Reading edits to an antibody against an EthD family reductase

The target is an EthD family reductase from Nitrososphaerota, possibly one domain of it: MIKLMYILKRREGMSREEFREYWLKNHAPIVLKMPKLRKYVVNVSSGDSEFDGVAELWFDTADDMNTALKSEEGRAVVKDAGNFVSKAYVLTVEEHSLL

The starting binder is this antibody Fv: VH: QVQLVQSGAEVKKPGSSVKVSCKASGGSFSKGVYSWVRQAPGQGLEWMGGIIPIWDMANYAQKFQGRVTITADESTSTAYMELSSLRSEDTAVYYCARPLEDTVLFFVALEVWGQGTLVTVSS VL: AIRMTQSPSSVSASVGDRVTITCRASQGISRRLAWYQQKPGRAPKLLISTASKLQSGVPSRFSGGGSGRGFTLTISSLQLEDFATYYCQQYYDEELTFGQGTKVEIK

Predicted complex (target, then binder):
Amino acid sequence: MIKLMYILKRREGMSREEFREYWLKNHAPIVLKMPKLRKYVVNVSSGDSEFDGVAELWFDTADDMNTALKSEEGRAVVKDAGNFVSKAYVLTVEEHSLL
Amino acid sequence: QVQLVQSGAEVKKPGSSVKVSCKASGGSFSKGVYSWVRQAPGQGLEWMGGIIPIWDMANYAQKFQGRVTITADESTSTAYMELSSLRSEDTAVYYCARPLEDTVLFFVALEVWGQGTLVTVSS
Amino acid sequence: AIRMTQSPSSVSASVGDRVTITCRASQGISRRLAWYQQKPGRAPKLLISTASKLQSGVPSRFSGGGSGRGFTLTISSLQLEDFATYYCQQYYDEELTFGQGTKVEIK
Repeated sequence: MIKLMYILKRREGMSREEFREYWLKNHAPIVLKMPKLRKYVVNVSSGDSEFDGVAELWFDTADDMNTALKSEEGRAVVKDAGNFVSKAYVLTVEEHSLL
Repeated sequence: QVQLVQSGAEVKKPGSSVKVSCKASGGSFSKGVYSWVRQAPGQGLEWMGGIIPIWDMANYAQKFQGRVTITADESTSTAYMELSSLRSEDTAVYYCARPLEDTVLFFVALEVWGQGTLVTVSS
Repeated sequence: AIRMTQSPSSVSASVGDRVTITCRASQGISRRLAWYQQKPGRAPKLLISTASKLQSGVPSRFSGGGSGRGFTLTISSLQLEDFATYYCQQYYDEELTFGQGTKVEIK
């Protein structure tokens, strides 16, 4: 499996509660429409931090990931992110499960 | 330490197309956003559009919709802007620009600029 | 698209003068506003983001303010190297737009 992590800062002027509500209620349903997406985890920061959340997305292969990111559904995700995100940093990671 | 280096000046005839390149170094090309901004002689700055390579997603200013195509080649870390059906009014310096940080959103200030590419459209 | 209107279009000033440039947006843009300096034959240089955040290496005589629809750039004591054209830019929506520019000239 291939994993992407998006490290997010909320839109300026938005409270952490508004960020959480928008993400879970409005944005996440859009992300779930992406083709080939196997797992999606939303991590909202529980306190004061430079970063307000981390999205984790899993795909079977790099080709599946590229298909999803470059799809119309993937474009809709990026467009909708502007409603609640000011900065989005992406990591492609090598995941090591130790349990 | 991201740097943007653009292709050289071009002279074009009306009705033709131009394709300007912007090679990035010192960062992750695919995980950023790249904008194209032009400036006609004695005029202001005009955003034309941008691309997020990892999403293969381009956005265009309404004024240029249908005439501009922005693409990216991840293997060479190079963004391209192609403007078709050139007119004398398209004579301008064309800049590529991006934020310093590797953000994958279009909602950005432009911290890093290429040197500019003069495109002259003449009879 | 969000229209950005700068005033004045130009200003004649002397070294040591205080210069204020105004930028207004056609709708609320929160604090998603940047200011750029451009000298002839050079690429623009980002001075300020988030309406008031000075970029690294920018002299403290530059300051920005405002929120919503109205924004200012102030040069507290104009230096010789500050004679340039200044642009505001909104980054509130996906179509980025610039103000028309303000040229600061030697009196």

Numbering runs sequentially along each chain. Binder residues carry VH or VL, and all others belong to the target. The site spans a helical face (Leu69 to Gly82), strand residues (Tyr6 and Ser86 to Val90) and loops bearing Arg11, Glu12 and Val85. At the start, CDR-H2 meets the helical face, CDR-H3 lies along the strand, and VL reaches Arg11.

Nothing here is measured in a lab: structures and outcomes alike are computed. Each mutant is built from and compared with the best design so far, called the reference.

1. Q: Should the VH W55T mutant bind worse than the reference? A: No, it is predicted to bind about as well. VH Trp55, in CDR-H2, rests against Tyr6, Leu69, Gly74 and Val78, while threonine reaches only Leu69. New contacts may compensate: the VH Ala58 backbone and VH Asn59 hydrogen-bond to Arg75, and VH Phe107 meets Lys79. The reference stays.

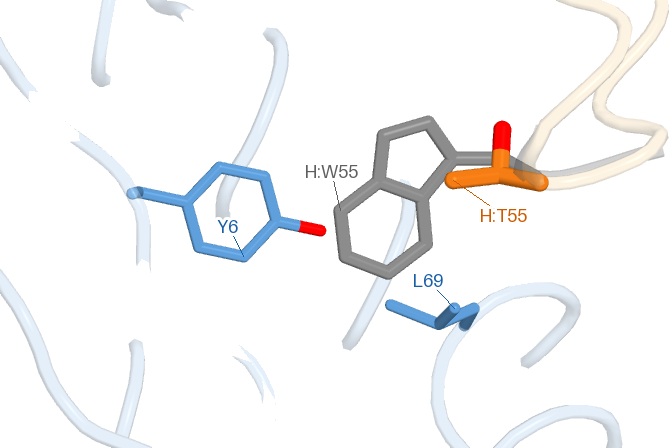
VH W55T near Tyr6 and Leu69, with the old binder laid onto the new pose; the old side chain is gray, the new one orange and the target blue. Here and below, any dashes link polar atoms that lie close in one sampled model; the text follows the consensus of the predictions, so the two can differ.

2. Q: Does VH V104F make this a weaker binder? A: Yes, a far weaker one, by prediction. VH Val104, in CDR-H3, fits against Tyr6 and Ala88 and shares a backbone hydrogen bond with Ala88. The mutant cannot be placed reliably, so its contacts are unknown. Plausibly, the ring is too bulky to let the two backbones meet. Valine stays.

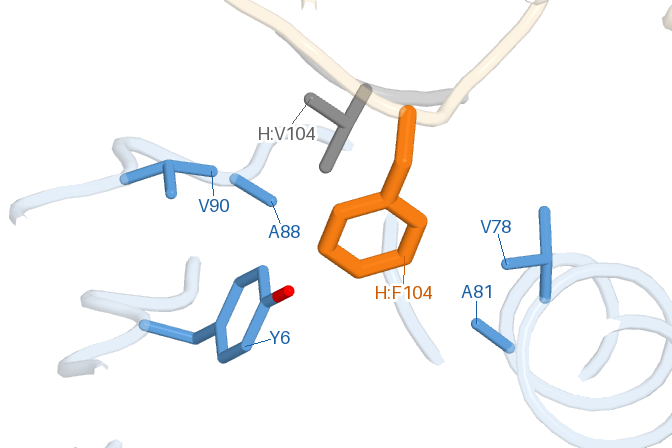
VH V104F with Tyr6, Ala88 and Val90.

3. Q: If the VH W55F mutant were made, would it lose grip on the target? A: No, its modelled grip tightens greatly. Phenylalanine keeps tryptophan's contacts with Tyr6, Leu69 and Val78, giving up Gly74. The VH Ala58 bond to Arg75 and the VH Phe107 contact with Lys79 appear here too, and VL Arg32 no longer crowds the like-charged Arg11. The smaller ring probably fits this hydrophobic patch better while still covering what threonine cannot. This becomes the reference.

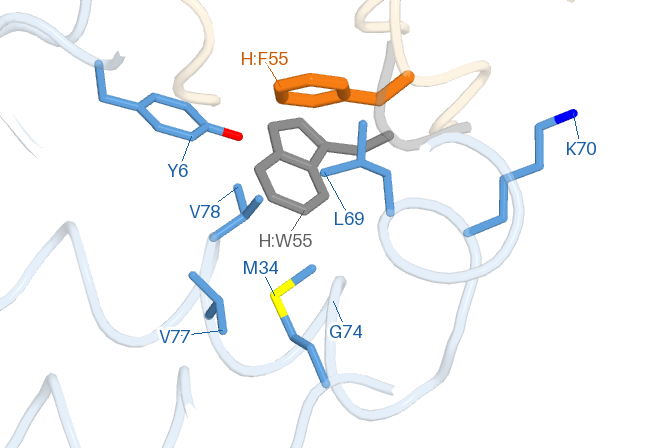
VH W55F among Tyr6, Leu69, Gly74 and Val78.

4. Q: Does VH T103N improve binding? A: No, predicted binding is worse. At this CDR-H3 position, threonine and asparagine both hydrogen-bond to the Ala88 backbone, so the contacts do not explain the drop. The edit is set aside.

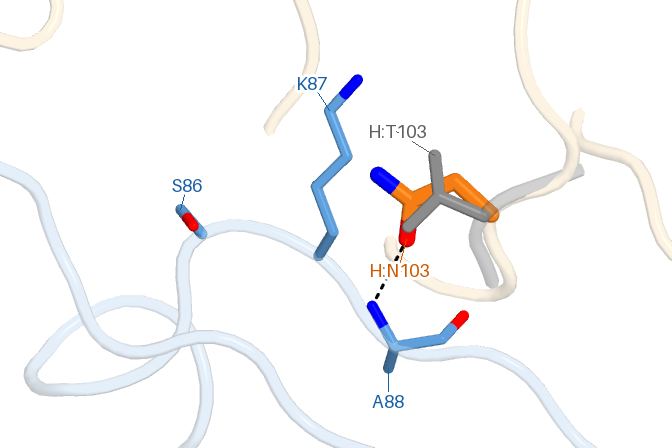
VH T103N beside Ser86, Lys87 and Ala88.

5. Q: Will the target be bound less tightly after VH F107Q? A: No, more tightly, as computed. VH Phe107, in CDR-H3, lies against Lys79 and Gly82. Glutamine instead hydrogen-bonds to the Lys79 backbone, and its own backbone bonds to Arg11. VH Leu105 gains Ala81 and Ser86, and VH Phe106 gains Val78, although VL Arg32 loses its bond to the Val85 backbone. A flexible polar side chain may let the loop settle closer to the helix. The edit is carried forward.

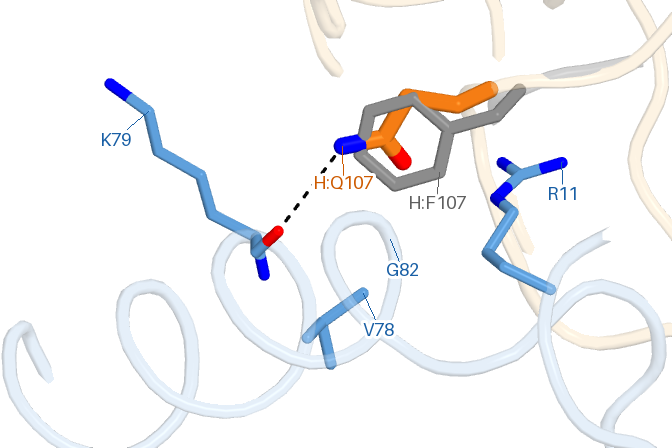
VH F107Q with Arg11, Lys79 and Gly82.

6. Q: Should the VH A58D mutant bind worse than the reference? A: No, the prediction is about the same. Aspartate keeps this CDR-H2 position's backbone bond to Arg75 and adds a salt bridge to it, while VL Glu94 pairs with Lys79. Such charge pairs may only repay the cost of shedding water. Alanine stays.

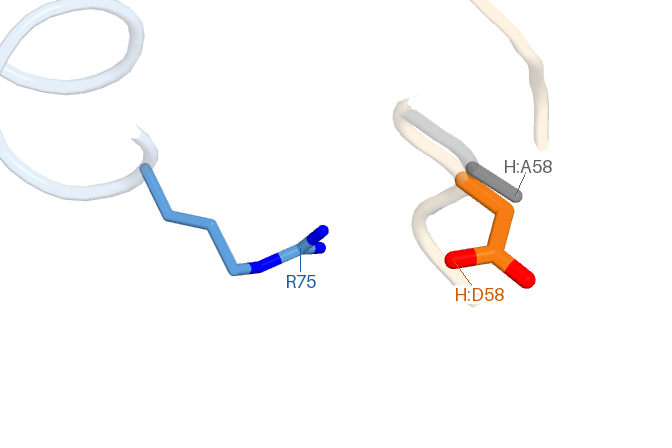
VH A58D beside Arg75.

7. Q: Does VH T103N weaken the reference that now carries VH F107Q? A: Yes, binding is predicted to be weaker. Where threonine bonds to the Ala88 backbone, asparagine also bonds to the Ser86 backbone and touches Lys87. However, VH Gln107 loses Arg11, and VL Arg32 loses its bonds to the Gly82 and Asn83 backbones. Those losses may outweigh the local gain. The edit is not kept.

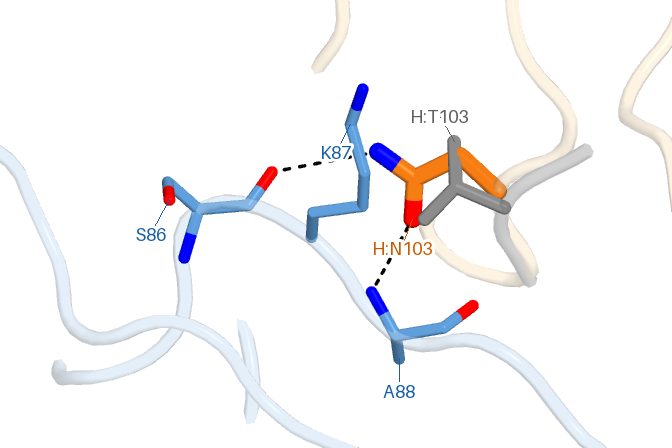
VH T103N along Ser86, Lys87 and Ala88.

8. Q: Would a VH Q107W mutant lose grip on the target? A: Yes, its modelled grip loosens sharply. Tryptophan spreads over Val78, Lys79, Ala81 and Gly82, but the hydrogen bonds to Arg11 and Lys79 disappear. VH Leu105 also loses Ala81, Val85 and Ser86, suggesting that the large ring displaces its neighbor. Glutamine stays.

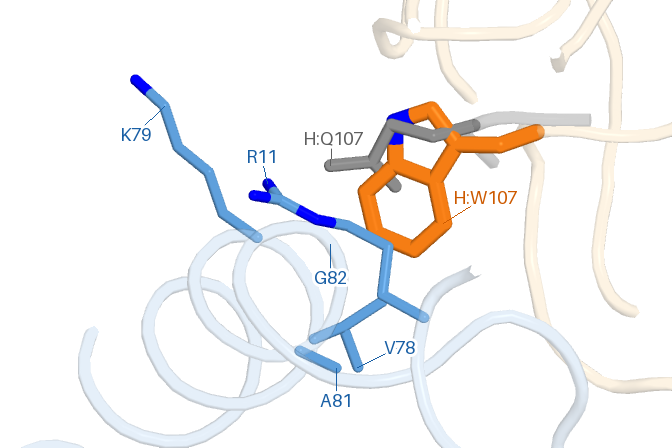
VH Q107W with Arg11, Val78, Lys79, Ala81 and Gly82.

9. Q: Does VH K31N make the antibody bind better? A: Yes, predicted binding goes up. VH Lys31, in CDR-H1, only leans on Val90. Asparagine keeps that contact, adds Tyr89 and hydrogen-bonds to the Val90 backbone. Nearby, VH Glu101 trades Tyr89 for a salt bridge with Lys9, VH Asp102 takes up Tyr89, and VH Val104 loses Tyr6. A short amide seems well suited to the strand's exposed backbone. This is the new reference.

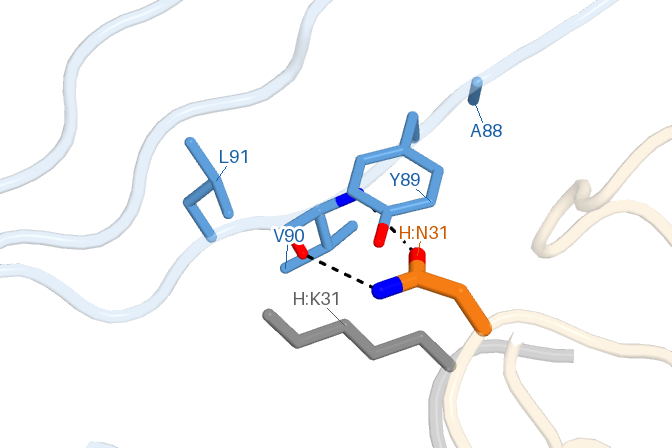
VH K31N beside Tyr89 and Val90.

10. Q: Will the target be held less tightly after VL Y92N? A: No, about equally tightly in the prediction. VL Tyr92, in CDR-L3, has no lasting target contact in the reference, whereas asparagine hydrogen-bonds to Arg11. But VH Gln107 loses Arg11, VH Glu101 loses Lys9 and VL Arg32 loses its Asn83 bond, so the changes may cancel. The reference stands.

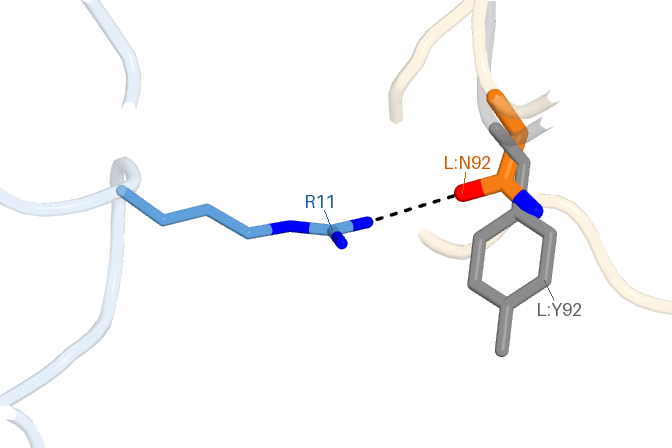
VL Y92N beside Arg11.

11. Q: Should the VH L105A mutant bind worse than the reference? A: Yes, far worse, according to the prediction. VH Leu105, in CDR-H3, touches Ala81 and the stretch from Val85 to Ala88, bridging helix and strand. With alanine, no trustworthy pose emerges. A methyl group is probably too small to fill that space. Leucine stays.

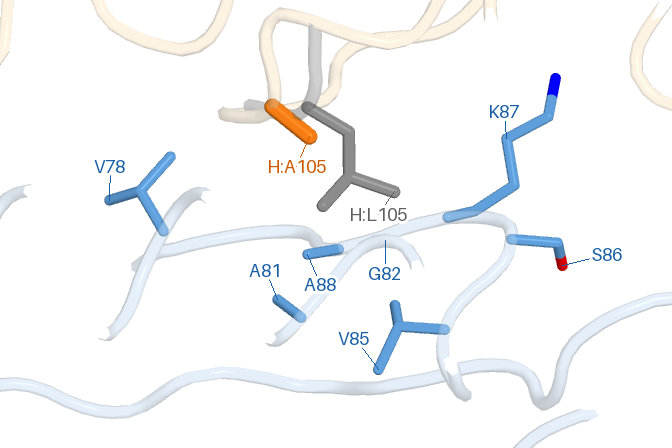
VH L105A with Ala81 and Val85 through Ala88.

12. Q: Does VH S28Y/A58I/F106L make a weaker binder? A: Yes, it is computed to be much weaker. VH Tyr28, in CDR-H1, only grazes Tyr89, as serine does, and VH Ile58 keeps the backbone bond to Arg75. VH Leu106 sits against Val78 and Lys79, where phenylalanine merely brushes Val78. VL Glu94 gains a salt bridge to Lys79, while VH Glu101 loses its bridge to Lys9. These shifts hardly explain so large a fall, and no single edit can be blamed. None is kept.

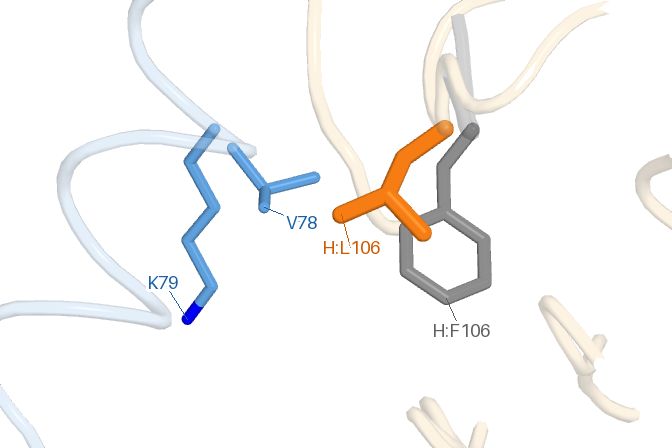
VH F106L beside Val78 and Lys79.

13. Q: Would VH L105Y cost the binder its grip? A: The modelled grip does loosen, though less than with alanine. Tyrosine keeps Ala81 and Val85, adds Val78 and Gly82, and hydrogen-bonds to Arg11 and the Val85 backbone. It gives up leucine's contacts from Ser86 to Ala88, and VH Thr103 loses Lys87 and Ala88, although VH Asp102 gains a backbone bond to Ala88. The longer ring seems to shift the loop's seating on the strand. Leucine is retained.

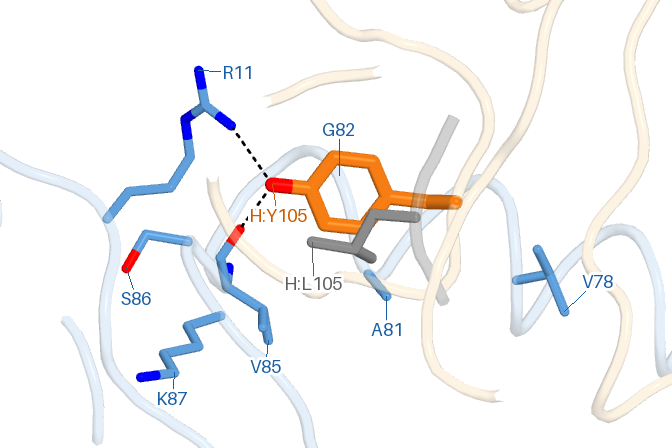
VH L105Y among Arg11, Val78, Ala81, Gly82 and Val85.

14. Q: Does VH Q107W improve binding now that VH K31N is present? A: No, predicted binding is far worse. Tryptophan exchanges the bonds to Arg11 and Lys79 for contact with Val78, Lys79 and Gly82. VH Leu105 loses Ala81, VH Phe55 loses Val78 and VH Met57 loses Arg75. Bulk here appears to disturb even CDR-H2. The edit is dropped.

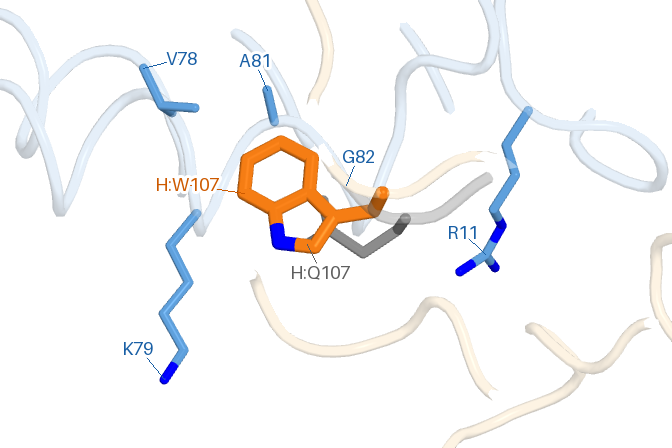
VH Q107W near Arg11, Val78, Lys79 and Gly82.

15. Q: Will the target be bound less tightly after VL R32Y? A: Yes, less tightly, as modelled. In the reference, VL Arg32 of CDR-L1 sits near the like-charged Arg11 but hydrogen-bonds to the Gly82 and Asn83 backbones. Tyrosine removes the repulsion and bonds to Arg11, yet forfeits both backbone bonds, and VH Gln107 loses Arg11. Those bonds may be worth more than relieving the repulsion. Arginine stays.

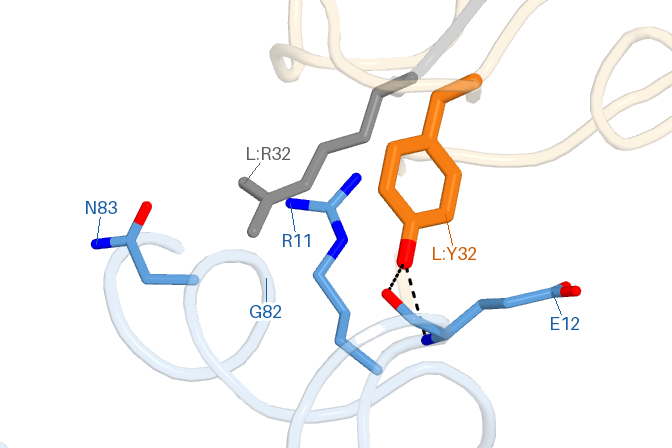
VL R32Y with Arg11, Gly82 and Asn83.

16. Q: Should the mutant combining VH T103N/F106W and VL Y92N bind worse than the reference? A: No, it is expected to bind better. VH Asn103 adds a Ser86 backbone bond to threonine's contacts, VH Trp106 rests on Val78 where phenylalanine only brushes it, and VL Asn92 gains a bond to Arg11. VL Arg32 regains the Val85 backbone, while VH Val104 and VH Leu105 lose packing against Ala88. Alone, VH T103N lowers predicted binding in earlier references and VL Y92N is neutral. VH F106W is never tried alone, so the credit belongs to the combination. All three are kept.

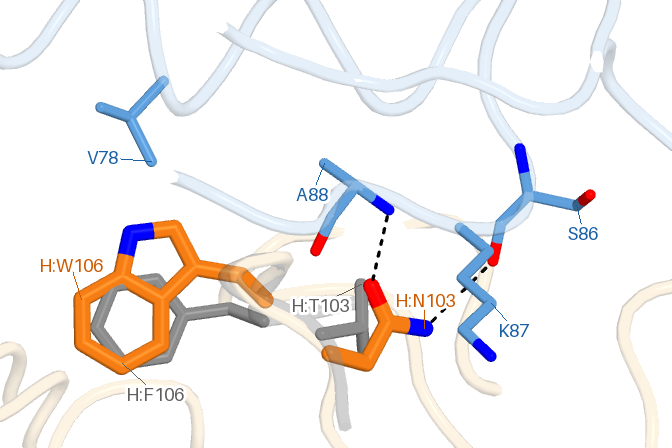
VH T103N/F106W with Val78, Ser86, Lys87 and Ala88.

The best design carries VH K31N/W55F/T103N/F106W/F107Q and VL Y92N. It has a confidently modelled interface and is predicted to bind far better than the start: VH: QVQLVQSGAEVKKPGSSVKVSCKASGGSFSNGVYSWVRQAPGQGLEWMGGIIPIFDMANYAQKFQGRVTITADESTSTAYMELSSLRSEDTAVYYCARPLEDNVLWQVALEVWGQGTLVTVSS VL: AIRMTQSPSSVSASVGDRVTITCRASQGISRRLAWYQQKPGRAPKLLISTASKLQSGVPSRFSGGGSGRGFTLTISSLQLEDFATYYCQQYNDEELTFGQGTKVEIK

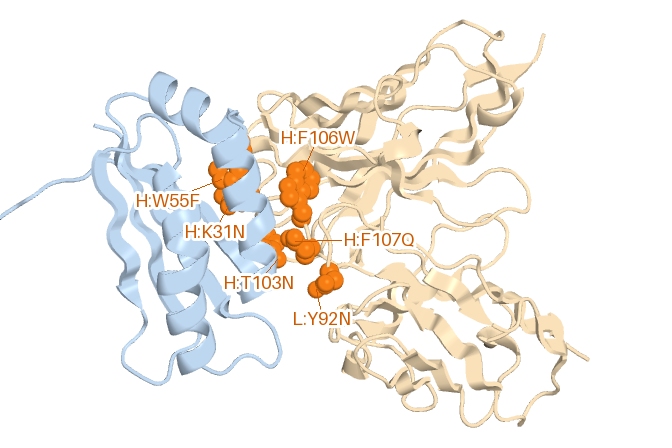
The whole final complex, with the target pale blue, the binder pale orange and side chains that differ from the start as orange spheres.

What does this target want? The predictions favor closely sized hydrophobic side chains at the core: VH Phe55 against Tyr6, Leu69, Val78 and Val90, VH Val104 pairing backbones with Ala88, and VH Leu105 between helix and strand. Around them, they favor polar side chains that reach the target's backbone: VH Asn31 at Val90, VH Gln107 at Lys79, and VL Arg32 at Gly82 and Val85. VH Asn103, VH Trp106 and VL Asn92 are supported only as a set.

The predictions argue against phenylalanine at VH 104, alanine or tyrosine at VH 105, aromatic bulk at VH 107 and tyrosine at VL 32. An extra salt bridge to Arg75 or a lone new hydrogen bond to Arg11 brings no computed gain, so weigh each new contact against what its neighbors lose.